The target is a DUF3426 domain-containing protein from Methylobacterium, and the sequence shown may be one domain of it.

Target sequence: MAFSLTGPVRADAPLAVEARLHTPPDSHEPQRALVAVSNAGPDAVARLTLACTFLGGDDATLERGTATIGPVAAGETARAEVIYYGWPRARRVACARTGP

Starting nanobody sequence: QVKLEESGGGLVQAGGSLRLSCAASGRNLIIYAVGWFRQTPGKERELVAAINYRTGKTHYADSVKGRFTISRDNAKSTVYLQMNSLKPEDTAVYYCAARYLGRPGAYWGPGTQVTVSS

Here is the predicted structure of the unmutated complex.
Amino acid sequence: MAFSLTGPVRADAPLAVEARLHTPPDSHEPQRALVAVSNAGPDAVARLTLACTFLGGDDATLERGTATIGPVAAGETARAEVIYYGWPRARRVACARTGP
Amino acid sequence: QVKLEESGGGLVQAGGSLRLSCAASGRNLIIYAVGWFRQTPGKERELVAAINYRTGKTHYADSVKGRFTISRDNAKSTVYLQMNSLKPEDTAVYYCAARYLGRPGAYWGPGTQVTVSS
């Protein structure tokens, strides 16, 4: 396998996606999924799509949101936010890469 | 400029009904969600009912479920709270609040008093 300077997006790129739900103390402000994408691989990732699901009581789905992140250079971490503007407040959020 | 105005509050006997209205305005703004909140003196505002404009989903506090209904008109500028089978513990100032896409925070109306006599 030759190292590519501008090589194609690899489906198995070693990206770690972590998310935290930020709940402001004042209910005036919307909640946010604070997402970090870390690239431990040797190649940059030009762009990726994330999906976040905001969950309420009893794991009821409140809303799904998306974001795009990029580029994420080799060895770097990029950050994004997915905003939940609705009510009631979410109890949890789960985020994952959905493309490419 | 964003402006929210509640109406329809008042005094009603227990078991009765009221319908609250919330007129929301704002040029070039997309409503994301509207919520009805209520507050008694010395306590924090509590969410009573909400509607998400993006999904159409509604939510109700357990204390009002089955008795209150949130709805909106087709013009999407007015939201209603139908309150049936009212109880003295429903006595509060009722506020509508709206969140707009891309804007920080919520916008609040001045509130309308609802008093339920036993």

Every structure and binding effect described here is a model's prediction, not a measurement, and experiments could turn out differently.

The first design carries A106V, a substitution in CDR3, the third of the nanobody's three binding loops (residues are counted straight along each chain). It ranks lower than the starting nanobody, which remains the current lead. Ala106 shares a backbone-to-backbone hydrogen bond with the target's His28 and rests against the target's Trp87. Val106 still touches both residues, but that hydrogen bond is gone. Nearby, the binder's Arg99 loses its bond to the backbone of Glu29, and Leu101 and Gly102 lose their contacts with Tyr85. The extra bulk of valine may be enough to disturb the loop.

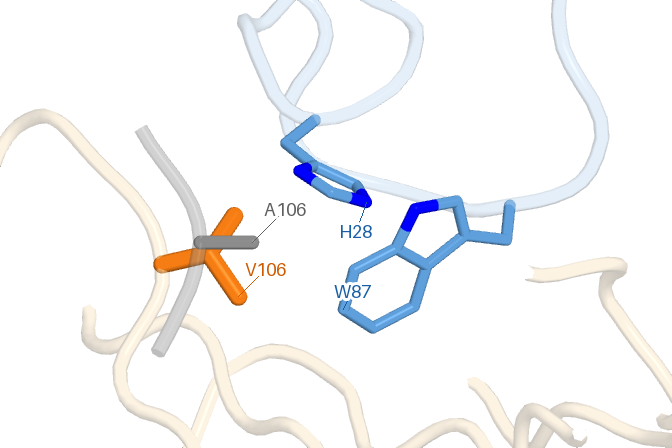
Close-up of A106V, with the old side chain in gray, the new one in orange, and the target's His28 and Trp87 in blue. These views use one predicted model apiece and draw its polar contacts as dashes; the discussion ignores those that don't recur across predictions.

Next comes G35K, in CDR1. This substitution is predicted to be strongly harmful, so the lead is unchanged. Gly35 has no side chain and makes only marginal contact with the target's Trp87. The model finds no reliable placement for Lys35, so its new contacts can't be read. A likely problem is size and charge together: lysine puts a long, positively charged chain where there was none.

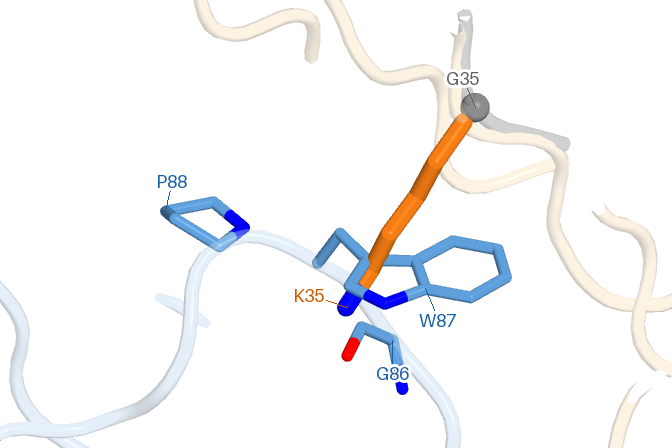
Close-up of G35K, the variant laid onto the earlier design's pose, with the target's Gly86, Trp87 and Pro88.

A33E changes another CDR1 position, and it is computed to be unfavorable. The starting nanobody stays in the lead. Ala33 sits against Trp87 of the target, a small nonpolar side chain meeting a large aromatic one. With Glu33 the modelled arrangement is too uncertain to interpret. Glutamate is both larger and negatively charged, and either property could count against it beside Trp87.

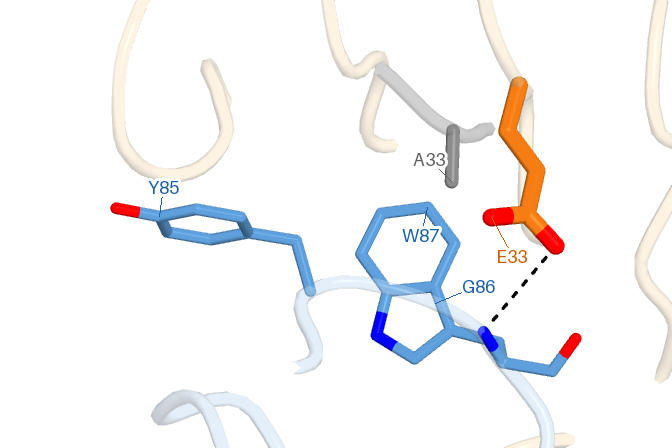
Close-up of A33E, with the target's Tyr85, Gly86 and Trp87.

The fourth design tests R99N, in CDR3, and ranks about level with the current lead, which is kept. The side chain of Arg99 hydrogen-bonds to the backbone of the target's Ser27, Glu29, Tyr85 and Gly86, while also touching Tyr85 and Trp87. Asn99 keeps the bond to the backbone of Tyr85 and both packing contacts, but loses the other bonds. Asparagine is shorter yet still polar, which may be why so much of the predicted affinity survives.

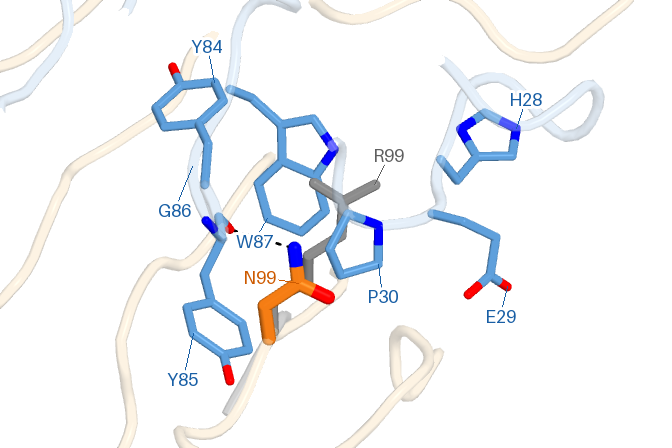
Close-up of R99N, with the target's His28, Glu29, Pro30, Tyr84, Tyr85, Gly86 and Trp87.

A33V returns to the CDR1 alanine. The substitution is predicted to be harmless, neither better nor worse than the lead, and it is not carried forward. Val33 stays in contact with Trp87, as Ala33 was. Around it, the binder's Ala106 gains a contact with His28, while Leu101 and Gly102 lose theirs with Tyr85. Valine is only modestly larger than alanine and equally nonpolar, so it plausibly suits the same spot.

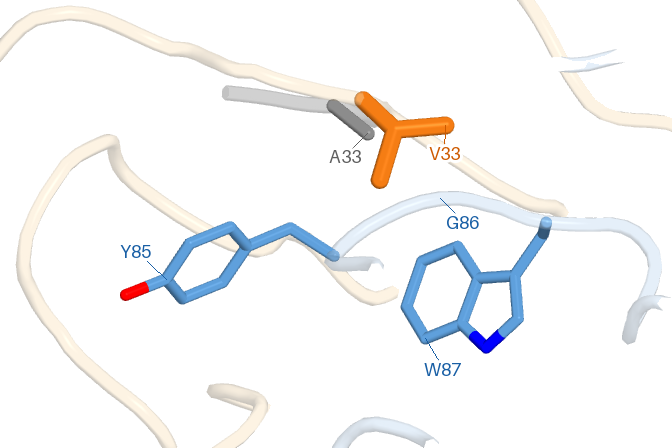
Close-up of A33V, with the target's Tyr85, Gly86 and Trp87.

R99V places a short, nonpolar side chain at the CDR3 arginine position. It ranks far lower than the current lead, which stands. Arg99's several bonds to the target's backbone, and its packing on Tyr85 and Trp87, give way to a model without a dependable pose. Valine has neither the length of arginine nor the polar group of asparagine, so it may simply have too little to offer here.

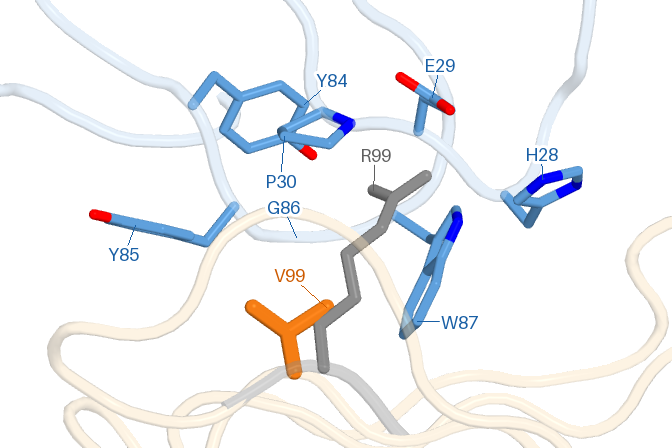
Close-up of R99V, with the target's His28, Glu29, Pro30, Tyr84, Tyr85, Gly86 and Trp87.

The next design, A97W, alters the start of CDR3. It is expected to reduce affinity sharply, and the lead does not change. Ala97 is one of several small residues lying against the target's Trp87. For Trp97 the model offers no trustworthy position. Swapping one of the smallest side chains for the largest probably asks for more room than this part of the interface has.

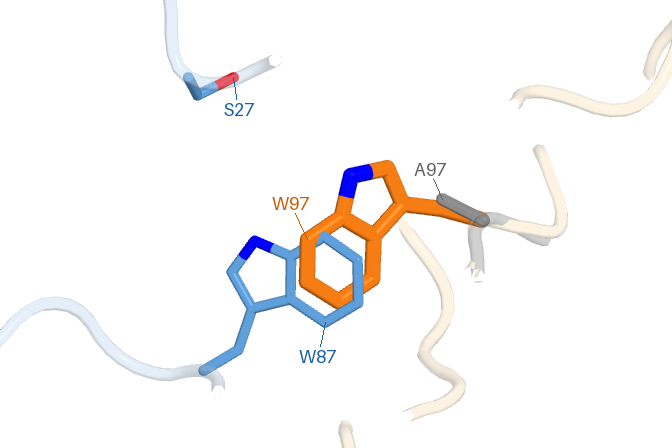
Close-up of A97W, the variant laid onto the earlier design's pose, with the target's Ser27 and Trp87.

R99W brings a large aromatic ring to position 99. This substitution is computed to be highly unfavorable, leaving the starting nanobody in front. Arg99's hydrogen bonds and its contacts with Tyr85 and Trp87 are again replaced by an unsettled prediction. Aromatic neighbors on the target do not guarantee a welcome for another aromatic; tryptophan's bulk and rigidity may be the obstacle.

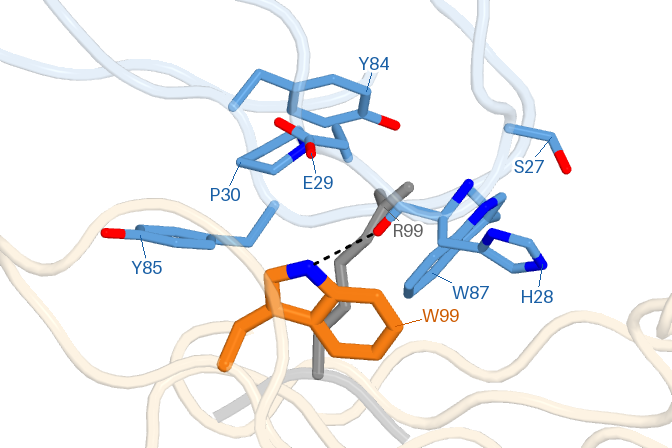
Close-up of R99W, with the target's Ser27, His28, Glu29, Pro30, Tyr84, Tyr85 and Trp87.

R54S moves to CDR2, and the design ranks lower than the lead, so it is set aside. Arg54 forms a salt bridge with the target's Glu63, packs against it, and hydrogen-bonds to the backbone of Arg64. Ser54 manages a hydrogen bond to Glu63, but the binder's Asn52 loses its own bond to that residue. Serine has no charge to pair with glutamate, and the missing salt bridge is a reasonable explanation for the predicted drop.

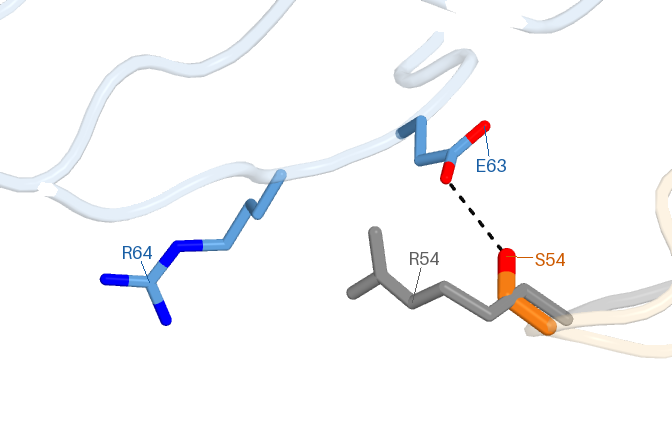
Close-up of R54S, with the target's Glu63 and Arg64.

H59R is also in CDR2. It is predicted to be harmful, and the starting nanobody keeps its place. His59 packs on Pro88 of the target. Arg59 has no confidently modelled contacts to compare. Arginine is longer than histidine and carries a full positive charge, which may be a poorer match for a nonpolar proline.

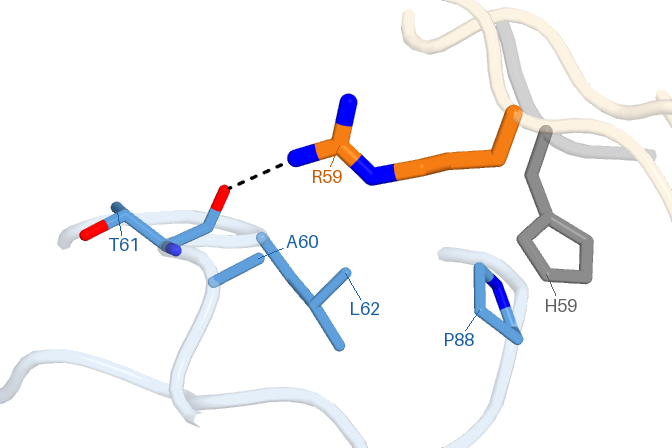
Close-up of H59R, with the target's Ala60, Thr61, Leu62 and Pro88.

With A50H, a third CDR2 position is tested. The design ranks far lower, and the lead is retained. Ala50 is another small residue in contact with Trp87. His50 leaves the model unsure how the two proteins meet. Since histidine is much larger and more polar than alanine, crowding near Trp87 is a plausible cause.

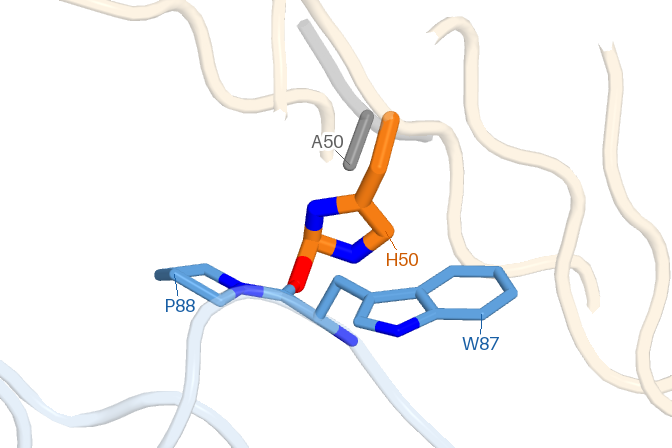
Close-up of A50H, with the target's Trp87 and Pro88.

Y32L replaces an aromatic residue in CDR1 with a smaller, nonpolar one. The substitution is expected to enhance affinity, and the design becomes the current lead. Tyr32 hydrogen-bonds to the target's Glu63 and touches Glu63, Tyr85 and Gly86. Leu32 keeps only the contact with Tyr85, and the binder's Leu101 loses its contact there. Judged by contacts alone, this looks like a loss, so they do not explain the gain.

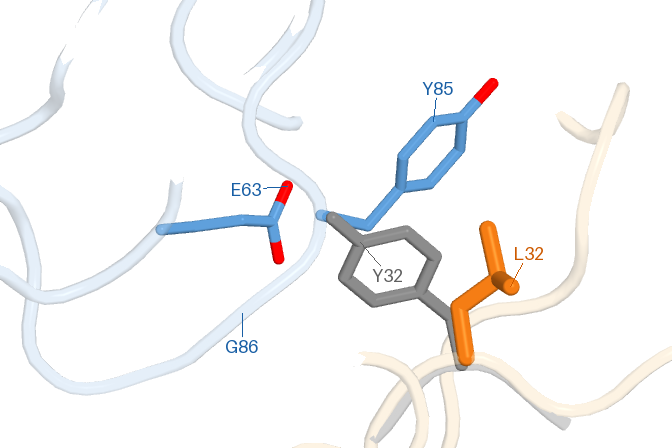
Close-up of Y32L, with the target's Glu63, Tyr85 and Gly86.

P104R, in CDR3, is now tried on the lead carrying Y32L. It makes no clear difference to the ranking, and the lead stays as it is. Pro104 lies at the edge of the contact, only lightly touching His28, Glu29 and Pro30. Arg104 gains a salt bridge with the target's Glu81 but also comes close to the target's Arg32, another positive charge. The attraction and the repulsion may roughly cancel.

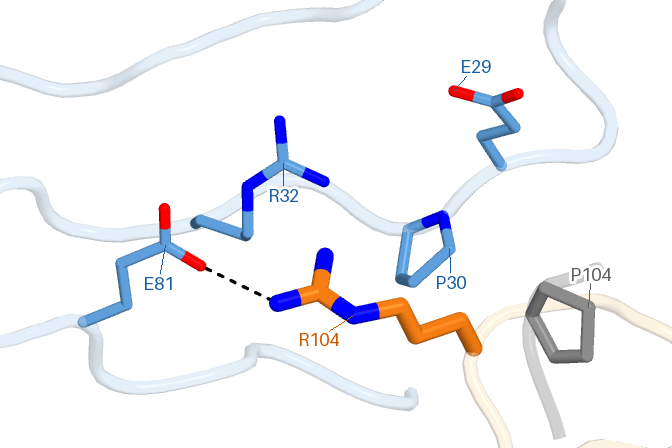
Close-up of P104R, with the target's Glu29, Pro30, Arg32 and Glu81.

A106V comes up again, this time alongside Y32L. It is computed to be highly unfavorable, and Ala106 is kept. The alanine has the same contacts as before: a backbone-to-backbone hydrogen bond with His28 and packing on Trp87. Val106 holds on to Trp87 but loses His28 entirely. That loss fits the direction of the result, though it doesn't account for why the drop is larger than in the starting nanobody.

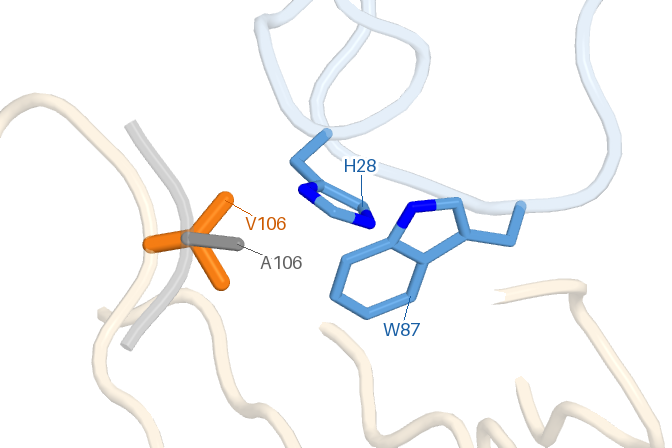
Close-up of A106V in the design carrying Y32L, with the target's His28 and Trp87.

A33L puts a larger nonpolar residue at the CDR1 alanine. The design ranks far lower than the current lead, which does not move. Ala33 packs on Trp87, while Leu33 yields no pose firm enough to read. Leucine shares alanine's nonpolar character, so polarity is an unlikely culprit; its greater size is the better guess.

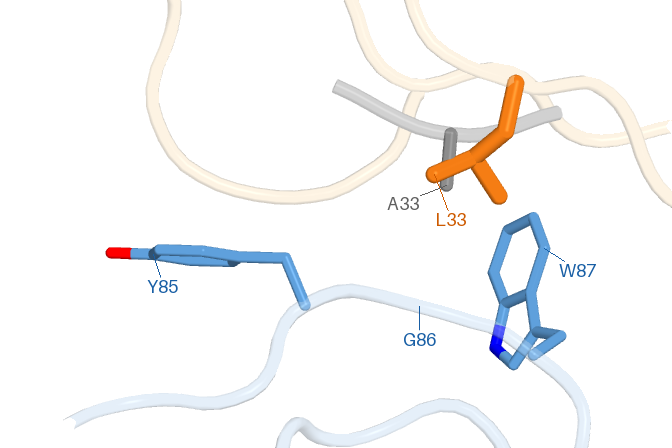
Close-up of A33L in the design carrying Y32L, with the target's Tyr85, Gly86 and Trp87.

A33M tries a long, flexible side chain at the same position. It is predicted to be strongly harmful, and Ala33 remains. Here too, the packing of Ala33 on Trp87 is replaced by an arrangement the model can't pin down. Methionine's flexibility does not appear to make up for its extra length.

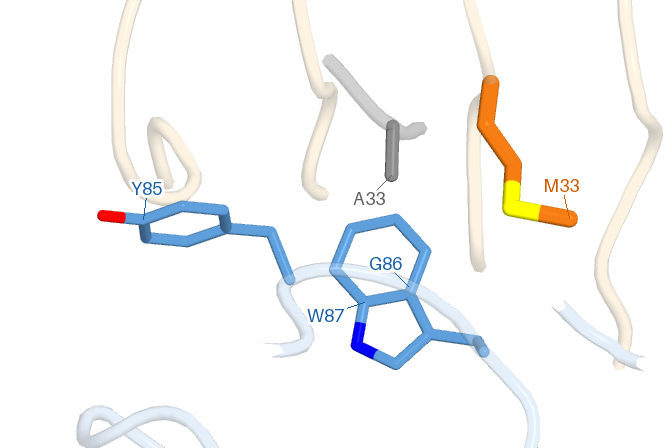
Close-up of A33M in the design carrying Y32L, with the target's Tyr85, Gly86 and Trp87.

R99M goes back to CDR3, still on the Y32L background. It ranks higher, and Y32L/R99M is the new lead. Arg99 hydrogen-bonds to the backbone of Ser27, Tyr85 and Gly86 and packs on Pro30, Tyr85 and Trp87. Met99 gives up those bonds but touches Pro30, Tyr85, Gly86 and Trp87. The binder's Asn52 shifts its hydrogen bond from Glu63 to the backbone of Trp87, and Leu101 regains Tyr85. A long, uncharged side chain may suit this largely nonpolar and aromatic surface.

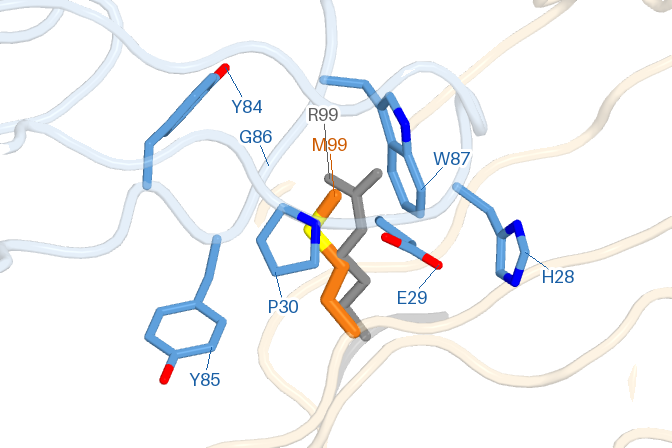
Close-up of R99M in the design carrying Y32L, with the target's His28, Glu29, Pro30, Tyr84, Tyr85, Gly86 and Trp87.

A33L is repeated on the Y32L/R99M lead. The substitution is expected to reduce affinity by a large margin, and the lead is unchanged. Ala33's contact with Trp87 is once more exchanged for an unreliable prediction. Having methionine at position 99 evidently doesn't make leucine acceptable at 33, which is consistent with a limit on size.

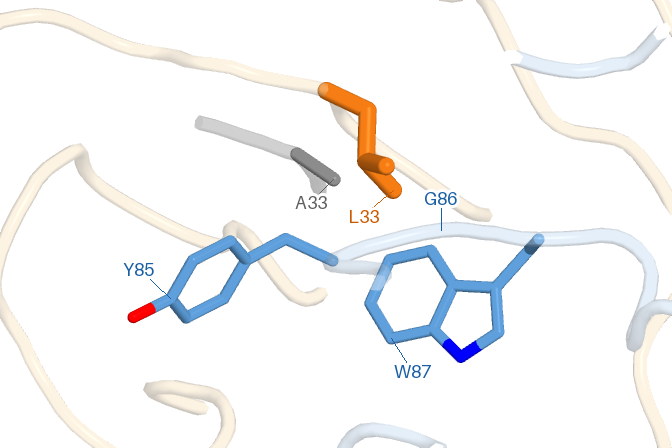
Close-up of A33L in the design carrying Y32L/R99M, with the target's Tyr85, Gly86 and Trp87.

N52F swaps a polar CDR2 residue for an aromatic one. It is computed to be favorable, and the design takes over as the lead. Asn52 touches Gly86 and hydrogen-bonds to the backbone of Trp87. Phe52 has no such bond, but it packs on the target's Leu62, Glu63, Tyr84 and Gly86. The broader nonpolar contact, especially with Leu62 and Tyr84, probably outweighs the lost hydrogen bond.

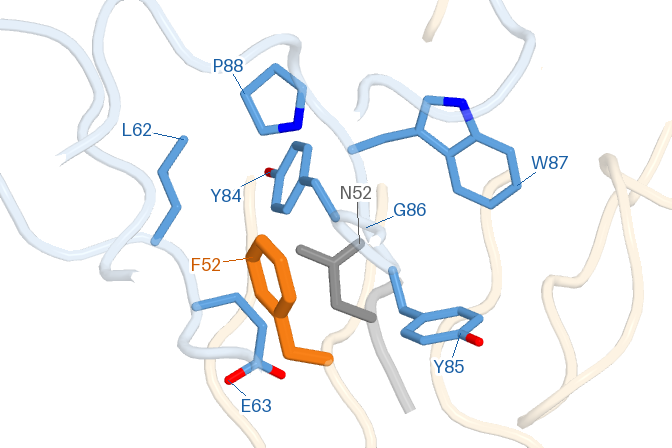
Close-up of N52F in the design carrying Y32L/R99M, with the target's Leu62, Glu63, Tyr84, Tyr85, Gly86, Trp87 and Pro88.

The best design overall is therefore Y32L/R99M/N52F, which ranks far higher than the starting nanobody.

Final nanobody sequence: QVKLEESGGGLVQAGGSLRLSCAASGRNLIILAVGWFRQTPGKERELVAAIFYRTGKTHYADSVKGRFTISRDNAKSTVYLQMNSLKPEDTAVYYCAAMYLGRPGAYWGPGTQVTVSS

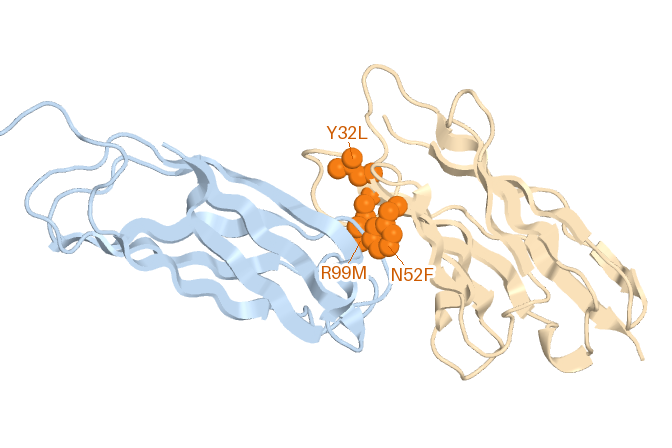
The whole final complex, with the target in pale blue, the binder in pale orange, and the side chains that differ from the start as orange spheres.

What this target seems to want is a binder that closes around Trp87 with small residues and reaches outward with larger ones. In the final model, the binder's Ala33, Ala50, Ala97 and Ala106 all touch Trp87. The predictions favor keeping them small. At 33, valine is tolerated, but leucine, methionine and glutamate are not. At 106, even valine is unfavorable in both designs that carry it. The evidence at 50 and 97 is thinner, with one bulky replacement each, and Gly35 was tested only with lysine.

Around that center, the predictions favor larger nonpolar side chains at chosen positions. Phe52 covers Leu62, Glu63, Tyr84 and Gly86, while Met99 spans Pro30, Tyr85, Gly86 and Trp87. Position 99 is selective: asparagine roughly matches arginine, whereas valine and tryptophan fare far worse. Those three were tested before Y32L and methionine after it, so the comparison is not perfectly even. Leucine is favored over tyrosine at 32, for reasons the contacts leave open.

Charge appears most useful at the edge. Arg54 pairs with Glu63, and serine is a poorer substitute. His59, against Pro88, is better left alone than changed to arginine. At 104, an added positive charge brings no clear benefit, perhaps because the target has both Glu81 and Arg32 within reach. Overall, the predictions favor avoiding bulk or charge beside Trp87, and they caution against counting hydrogen bonds: all three substitutions in the final design give some up.